# Editing a nanobody against an anti-sigma factor antagonist

The target is an anti-sigma factor antagonist from an Actinomycetes bacterium, possibly a single domain of it.

Target sequence: MNVPGTEPLSLTATRTDERTHLVTVVGDVDLATAARLAEYLDQFEDRNVVVDLSSVWFLDSSGIQALLAAHRRIERRGGVLTIRGATPIVQKVLRVTGLDQVLSLEGHD

Starting nanobody, numbered sequentially along the chain: QVQLQESGGGLVQAGGSLRLSCAVSGITFSIYVLYWYRQAPGKQRELVAIITDDGESNYADSAKGRFTISRDNTKNTVYLQMDNLKPEDTAVYYCNALGFLRKYWGQGTQVTVSS

This is the structural model for those sequences.
């Protein structure tokens, strides 16, 4: 398919140090895409995963569940899932659902 | 008891307008994020619009410029104004409320756009 915008979600990862991966999420995380995010995050067995949401404009309950599932799995292995760069709308969804009380959020300075 | 009741659907000709409503009871409406979704026959349910508790909104590409989500916290109601309707907008439309540890779905309202 050669039509621009046919990839509704783009996921990439970069190792930032010995025990940390930065996962960059581009696009919307919703009913159609949340499973791909969950499966992508399952492959990281590092202790720390930073999820960059700066290019995410939609996050719904399916996306929340994907992040929560990843958080629980990483926490069981002694790691930390950290959210970076959430947009104002996404920050409000995280707050309303209470995920801001469960996850580490970057961007407080 | 929580209830979400969509209304305002129906049959409309292409180019026409409809306003959907979703009346919500049994929760503290003002602290929930509200969504509209739609599901066409044989397709997966898709996100149409979001409005946060303090009124910020966003839209799927298919709805931008034609649909407007709004909320009235005094009436515990979220709205979807749909203008310039097209046959591809034909679907069951659902409202969804998302809050702390809870999410709720409405029963849906049918929108049918004829050519």
């Amino acid at each position: 398919m050669n039509v621009p915008g046919t990839e509704p979600l783009s996921l990439t990862a970069t190792r930032t140090d010995e025990r940390t991966h930065l996962v960059t999420v581009v696009g919307d995380v919703d009913l159609a895409t949340a499973a791909r995010l969950a499966e992508y995050l399952d492959q990281f067995e590092d202790r720390n995963v930073v999820v960059d949401l700066s290019s995410v404009w939609f996050l719904d309950s399916s996306g929340i569940q994907a992040l929560l599932a990843a958080h629980r799995r990483i926490e069981r292995r002694g790691g930390v899932l950290t959210i970076r760069g959430a947009t104002p709308i996404v920050q409000k969804v995280l707050r309303v659902t209470g995920l801001d009380q469960v996850l580490s959020l970057e961007g407080h300075d | 008891q929580v209830q979400l009741q969509e209304s305002g659907g129906g049959l409309v000709q292409a180019g026409g307008s409809l306003r959907l409503s979703c009346a919500v009871s049994g929760i503290t409406f003002s602290i929930y994020v509200l969504y509209w979704y739609r599901q066409a026959p044989g397709k997966q349910r898709e996100l149409v619009a979001i409005i946060t508790d303090d009124g910020e909104s966003n839209y799927a590409d298919s709805a931008k410029g034609r649909f407007t989500i709004s909320r009235d916290n005094t009436k515990n109601t979220v709205y979807l104004q749909m203008d310039n309707l097209k046959p591809e907008d034909t679907a069951v439309y659902y409202c969804n409320a998302l809050g702390f540890l809870r999410k709720y779905w409405g029963q849906g309202t049918q929108v049918t756009v004829s050519s």

All structures and binding effects described here are computed predictions rather than measurements.

## 1. What does K103S do in CDR3?

Predicted affinity increases. The binder's lysine rested against target S61, and serine hydrogen-bonds to it instead. A short polar side chain may suit this small hydroxyl-bearing neighbor better than a long, flexible one. This mutant becomes the parent.

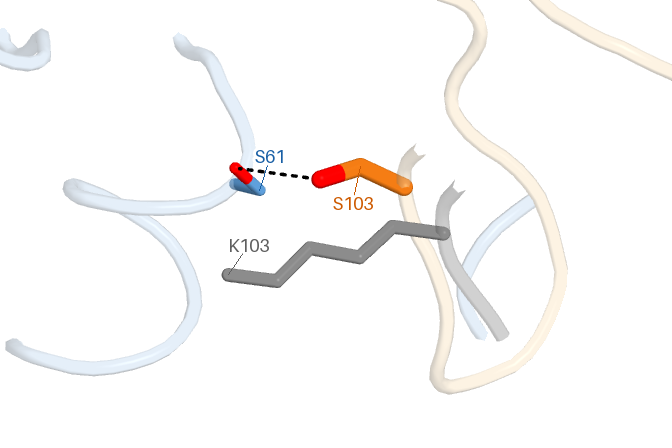
K103S beside target S61, with the old side chain in gray, the new one in orange and target residues in blue. Only one of the repeated predictions is pictured each time, with dashes for its possible hydrogen bonds; the text goes by what most predictions agree on, which may be fewer bonds.

## 2. How does Y35L fare in CDR1?

Predicted affinity decreases sharply, so the parent stays. Tyrosine hydrogen-bonded to the backbone of target L59 and lay against L59 and D60. Leucine, shorter and without a hydroxyl, makes no lasting contact, which probably explains the loss. Binder S103 also loses its hydrogen bond.

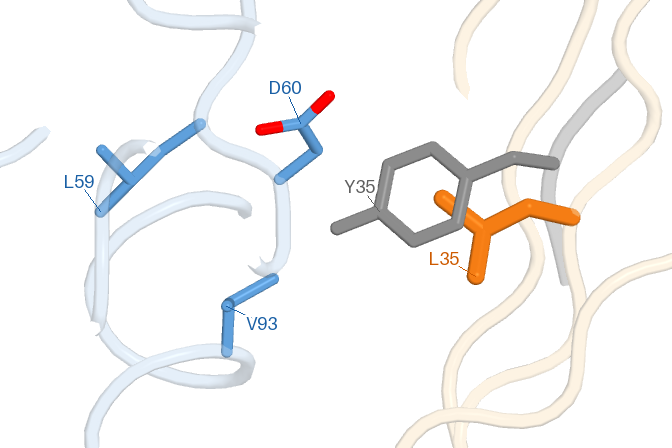
Y35L with target L59, D60 and V93.

## 3. What happens with T52Y and F100D together?

The pair brings a large decrease in predicted affinity and is dropped. In the parent, CDR2's T52 touches target I89 and K92, while CDR3's F100 meets target T97 and G98 and forms a backbone hydrogen bond with V96. The mutant cannot be placed reliably on the target, so crowding by tyrosine or a misplaced charge on aspartate are only guesses.

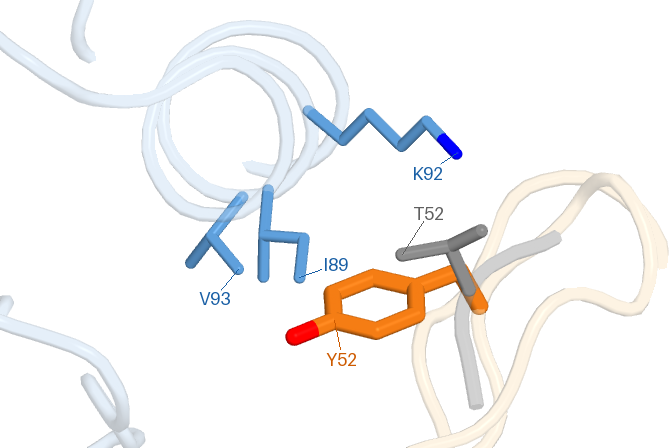
T52Y with target I89, K92 and V93.

## 4. What comes of I31Y with Y35F?

Predicted affinity decreases, and neither CDR1 edit is kept. Binder position 31 only grazes target V96 with either residue. F35 still meets target D60 but loses the contact and hydrogen bond with L59. Elsewhere, binder E56 slips from target I89 and S103 loses its hydrogen bond. The missing tyrosine hydroxyl is a plausible cause, though I31Y may contribute.

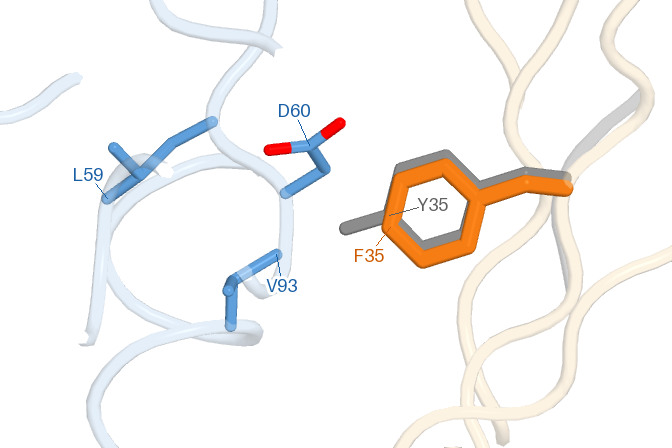
Y35F with target L59, D60 and V93.

## 5. Does T52S make a difference?

Predicted affinity hardly moves, and the parent stands. Lacking threonine's methyl group, serine keeps the contact with target K92 but gives up I89. Binder N58 gains a hydrogen bond to the backbone of target W57, perhaps offsetting that loss.

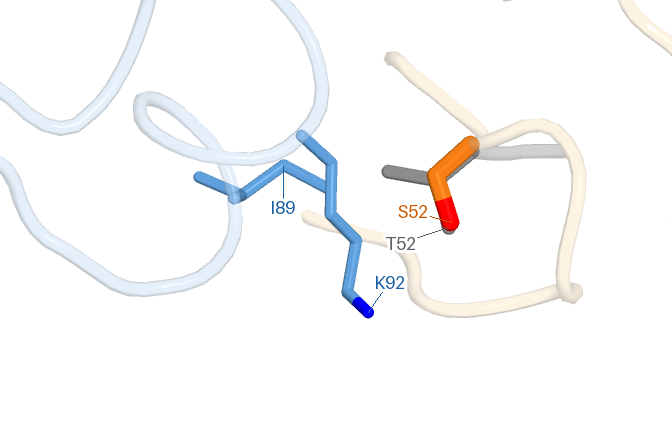
T52S with target I89 and K92.

## 6. What does L101S do in CDR3?

It leaves predicted affinity about level and is not adopted. Leucine and serine both merely brush target T97, so in this parent there seems to be little hydrophobic contact to lose.

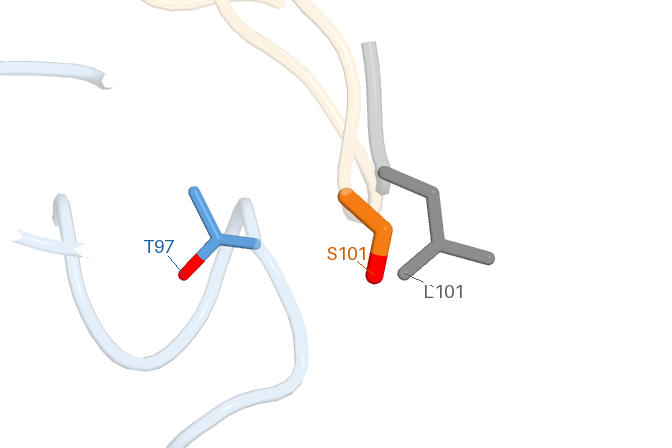
L101S near target T97.

## 7. How do L98E and S103T fare together?

Predicted affinity decreases steeply, and both CDR3 edits are discarded. Binder L98 sat against target D60, S61 and T97, and S103 hydrogen-bonded to S61. The mutant's placement is too uncertain to read new contacts. Glutamate could be repelled by target D60, but its effect cannot be separated from the threonine's.

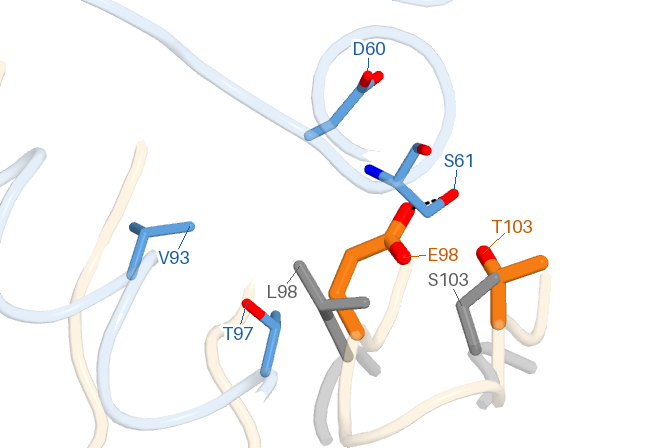
L98E and S103T with target D60, S61, V93 and T97.

## 8. What follows from N58M in CDR2?

A large decrease in predicted affinity follows, leaving the parent in place. Asparagine touched target F58 and I89, and methionine keeps both while also reaching W57. The contacts do not explain the result: a greasy side chain beside greasy neighbors need not help.

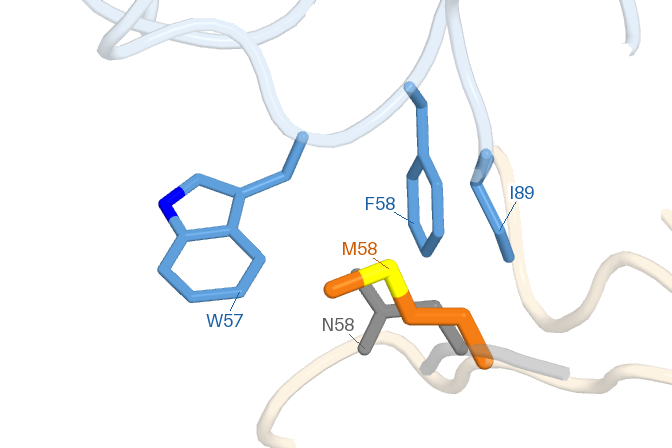
N58M with target W57, F58 and I89.

## 9. What is the effect of Y59V in CDR2?

Predicted affinity increases, making this mutant the parent. Both tyrosine and valine only skim target F58, so the effect is probably indirect. Binder V33 gains contact with target V93, and binder Q44 with target A32. Meanwhile, the binder loses E56's salt bridge to target K92, L98's contact with D60 and S103's hydrogen bond to S61. The nanobody may sit slightly differently, but these exchanges offer no clear explanation.

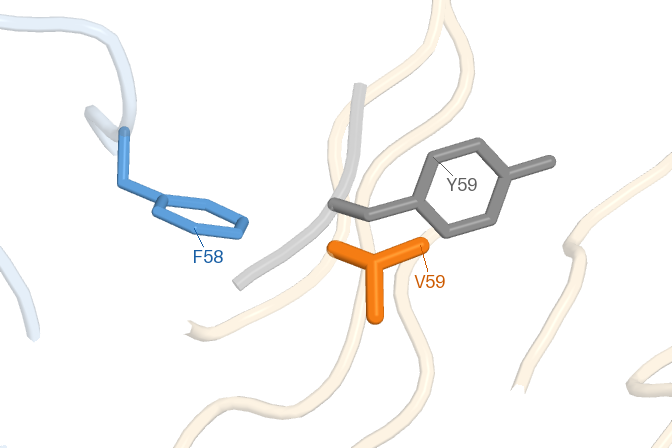
Y59V near target F58.

## 10. What happens with I50F and D54Y?

These CDR2 edits decrease predicted affinity greatly and are not kept. F50 meets target F58 and I89, as isoleucine did. Y54 gives up aspartate's salt bridge to target K92 and only brushes R95. Binder E56 now touches K92, and N58 hydrogen-bonds to the backbone of target W57. Added bulk or lost charge could be responsible.

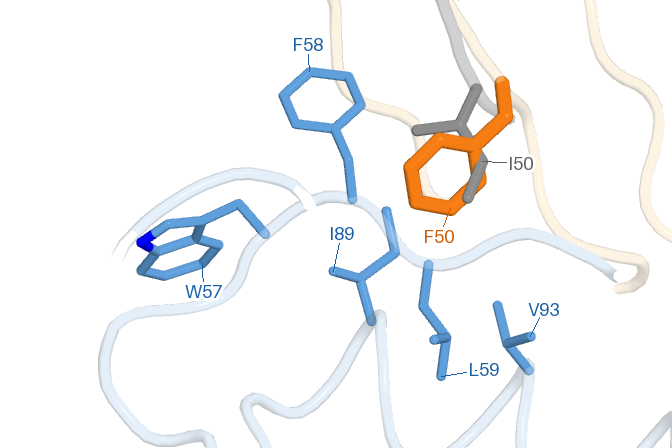
I50F with target W57, F58, L59, I89 and V93.

## 11. Does F100L change anything?

Predicted affinity is essentially unchanged, so the parent remains. Leucine loses the ring's contacts with target T97 and G98 but preserves the backbone hydrogen bond to V96. This suggests that the ring adds little.

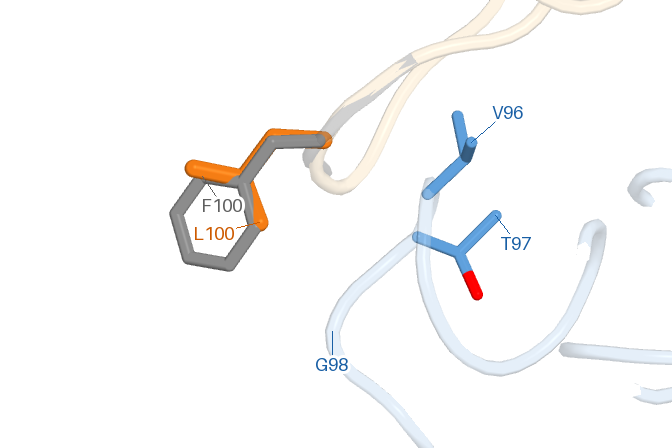
F100L with target V96, T97 and G98.

## 12. What do E56D and F100G do together?

Predicted affinity increases, and both edits enter the parent. Binder E56 had only skirted target P88 and I89, whereas the shorter aspartate forms a salt bridge with K92. G100 sheds the contacts with target T97 and G98 yet keeps the backbone bond to V96, and binder L101 now rests against target L68. Better charge pairing, a more flexible CDR3, or both may account for the gain.

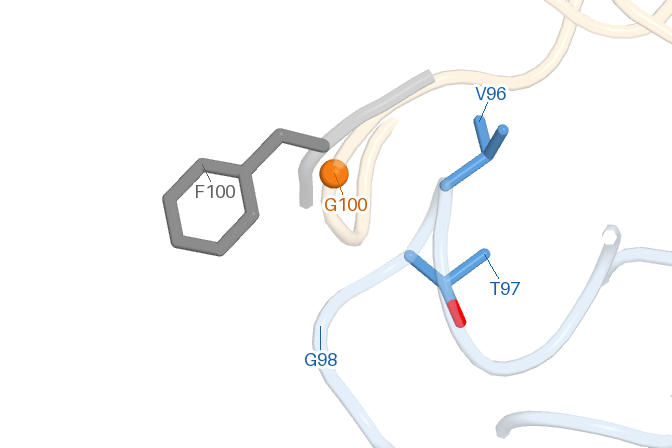
F100G with target V96, T97 and G98.

## 13. How does D54Q fare?

There is no appreciable change in predicted affinity, and the edit is set aside. Neutral glutamine still touches target K92 but loses the salt bridge. Binder D56 may supply enough negative charge there, and a hydrogen bond gained between binder N58 and the backbone of target W57 may also compensate.

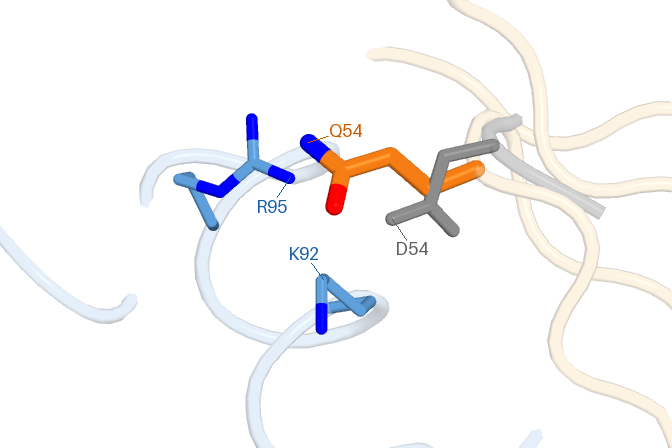
D54Q with target K92 and R95.

## 14. What about R102A in CDR3?

Predicted affinity holds steady, and the parent keeps its arginine. Neither side chain stays in contact with the target, which probably explains the indifference.

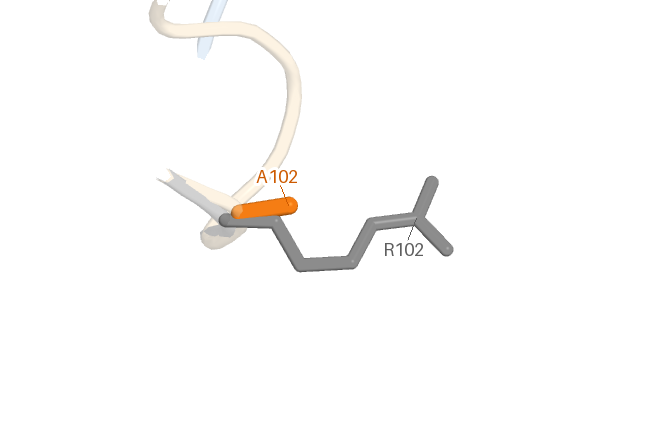
R102A, with no target residue close enough to be drawn.

## 15. What comes of V33P with L101Y?

Predicted affinity decreases markedly, so the pair is dropped. In CDR1, proline keeps valine's contact with target V96 but loses V93. Y101 extends beyond leucine's partner, target L68, to I64, T97 and L99, and adds a hydrogen bond involving backbone with target Q65. However, binder G100 loses its backbone bond to V96. The wider contact may come at the cost of loop geometry, though either edit could be responsible.

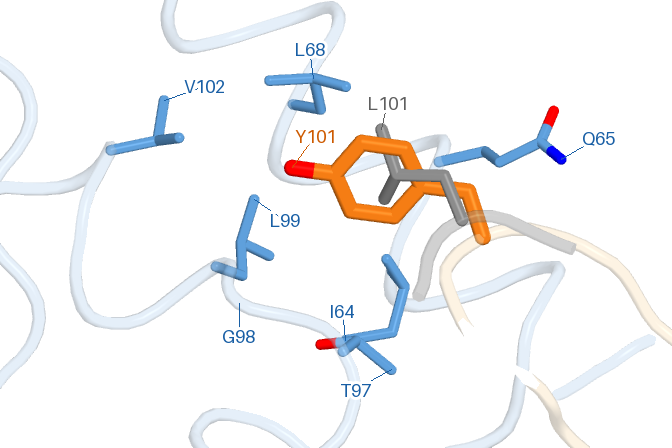
L101Y with target I64, Q65, L68, T97 and L99.

## 16. Does S103D make a difference?

Predicted affinity stays about the same, and serine is retained. In this parent S103 again hydrogen-bonds to target S61. Aspartate does likewise and also nestles against it, so either short polar residue appears to serve.

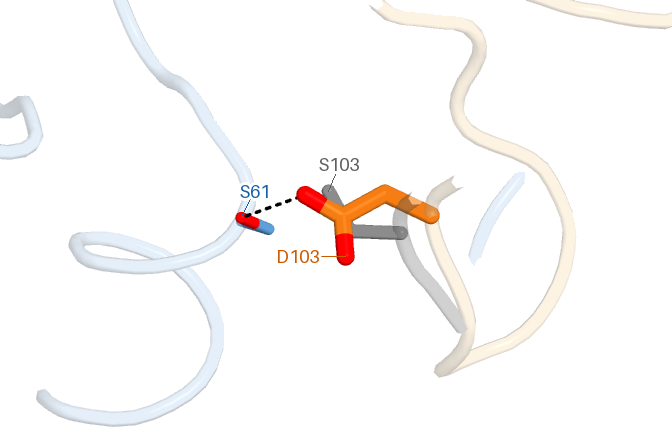
S103D beside target S61.

## 17. What do V33L and N58I do together?

The result is a large decrease in predicted affinity, and neither edit is kept. L33 touches target V93 and V96, as valine did. I58 adds target W57 and I89 to asparagine's contact with F58. The contacts give no explanation. The outcome resembles that of N58M, but the larger L33 could also play a part.

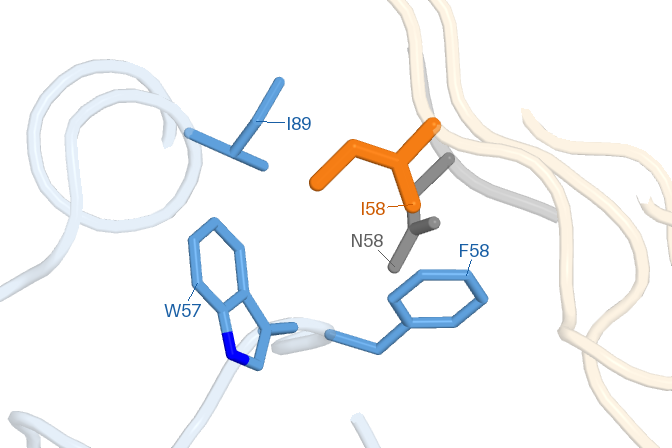
N58I with target W57, F58 and I89.

## Which design comes out best?

Mutant 12 does, carrying K103S, Y59V, E56D and F100G. Its predicted affinity is far higher than the starting nanobody's, and its interface is modelled with confidence.

Final sequence: QVQLQESGGGLVQAGGSLRLSCAVSGITFSIYVLYWYRQAPGKQRELVAIITDDGDSNVADSAKGRFTISRDNTKNTVYLQMDNLKPEDTAVYYCNALGGLRSYWGQGTQVTVSS

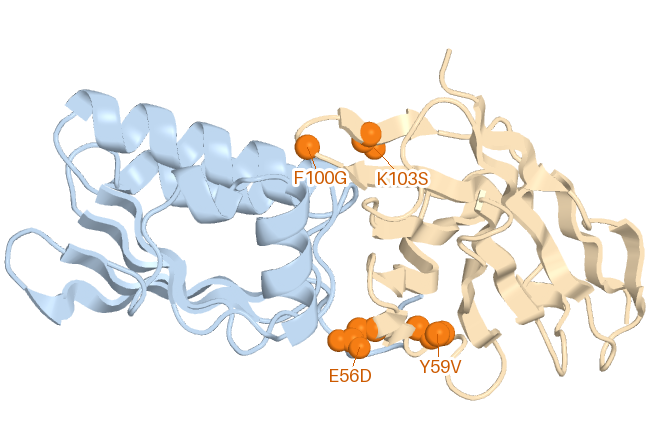
The final complex, with the target in pale blue, the binder in pale orange and side chains that differ from the start as orange spheres.

## What does this target want from a binder?

At target L59 and D60, the predictions favor tyrosines that both pack and hydrogen-bond: binder Y35 to the L59 backbone and Y37 to D60. Hydrophobic V33 covers target V93 and V96, I50 meets F58 and I89, and L98 lies against S61 and T97. Framework L47 on target F58 and R45 on L31 extend the interface, though they, like Y37, were never varied.

The predictions also favor an acidic CDR2, with D54 and D56 pairing with target K92 and D53 with R95, although glutamine is tolerated at 54. Small T52 or S52 fits alongside. Valine is preferred to tyrosine at binder position 59, for unclear reasons.

In CDR3, position 100 appears to need its backbone bond to target V96 more than a large side chain. With G100, L101 reaches target L68, and serine or aspartate at 103 suits target S61.

The predictions argue against replacing binder Y35 or making N58 hydrophobic. More tentatively, since these edits came in pairs, they disfavor aromatics at binder positions 50, 52, 54 and 101, acids at 98 and 100, and proline or leucine at 33. Touching more of the target does not by itself increase predicted affinity.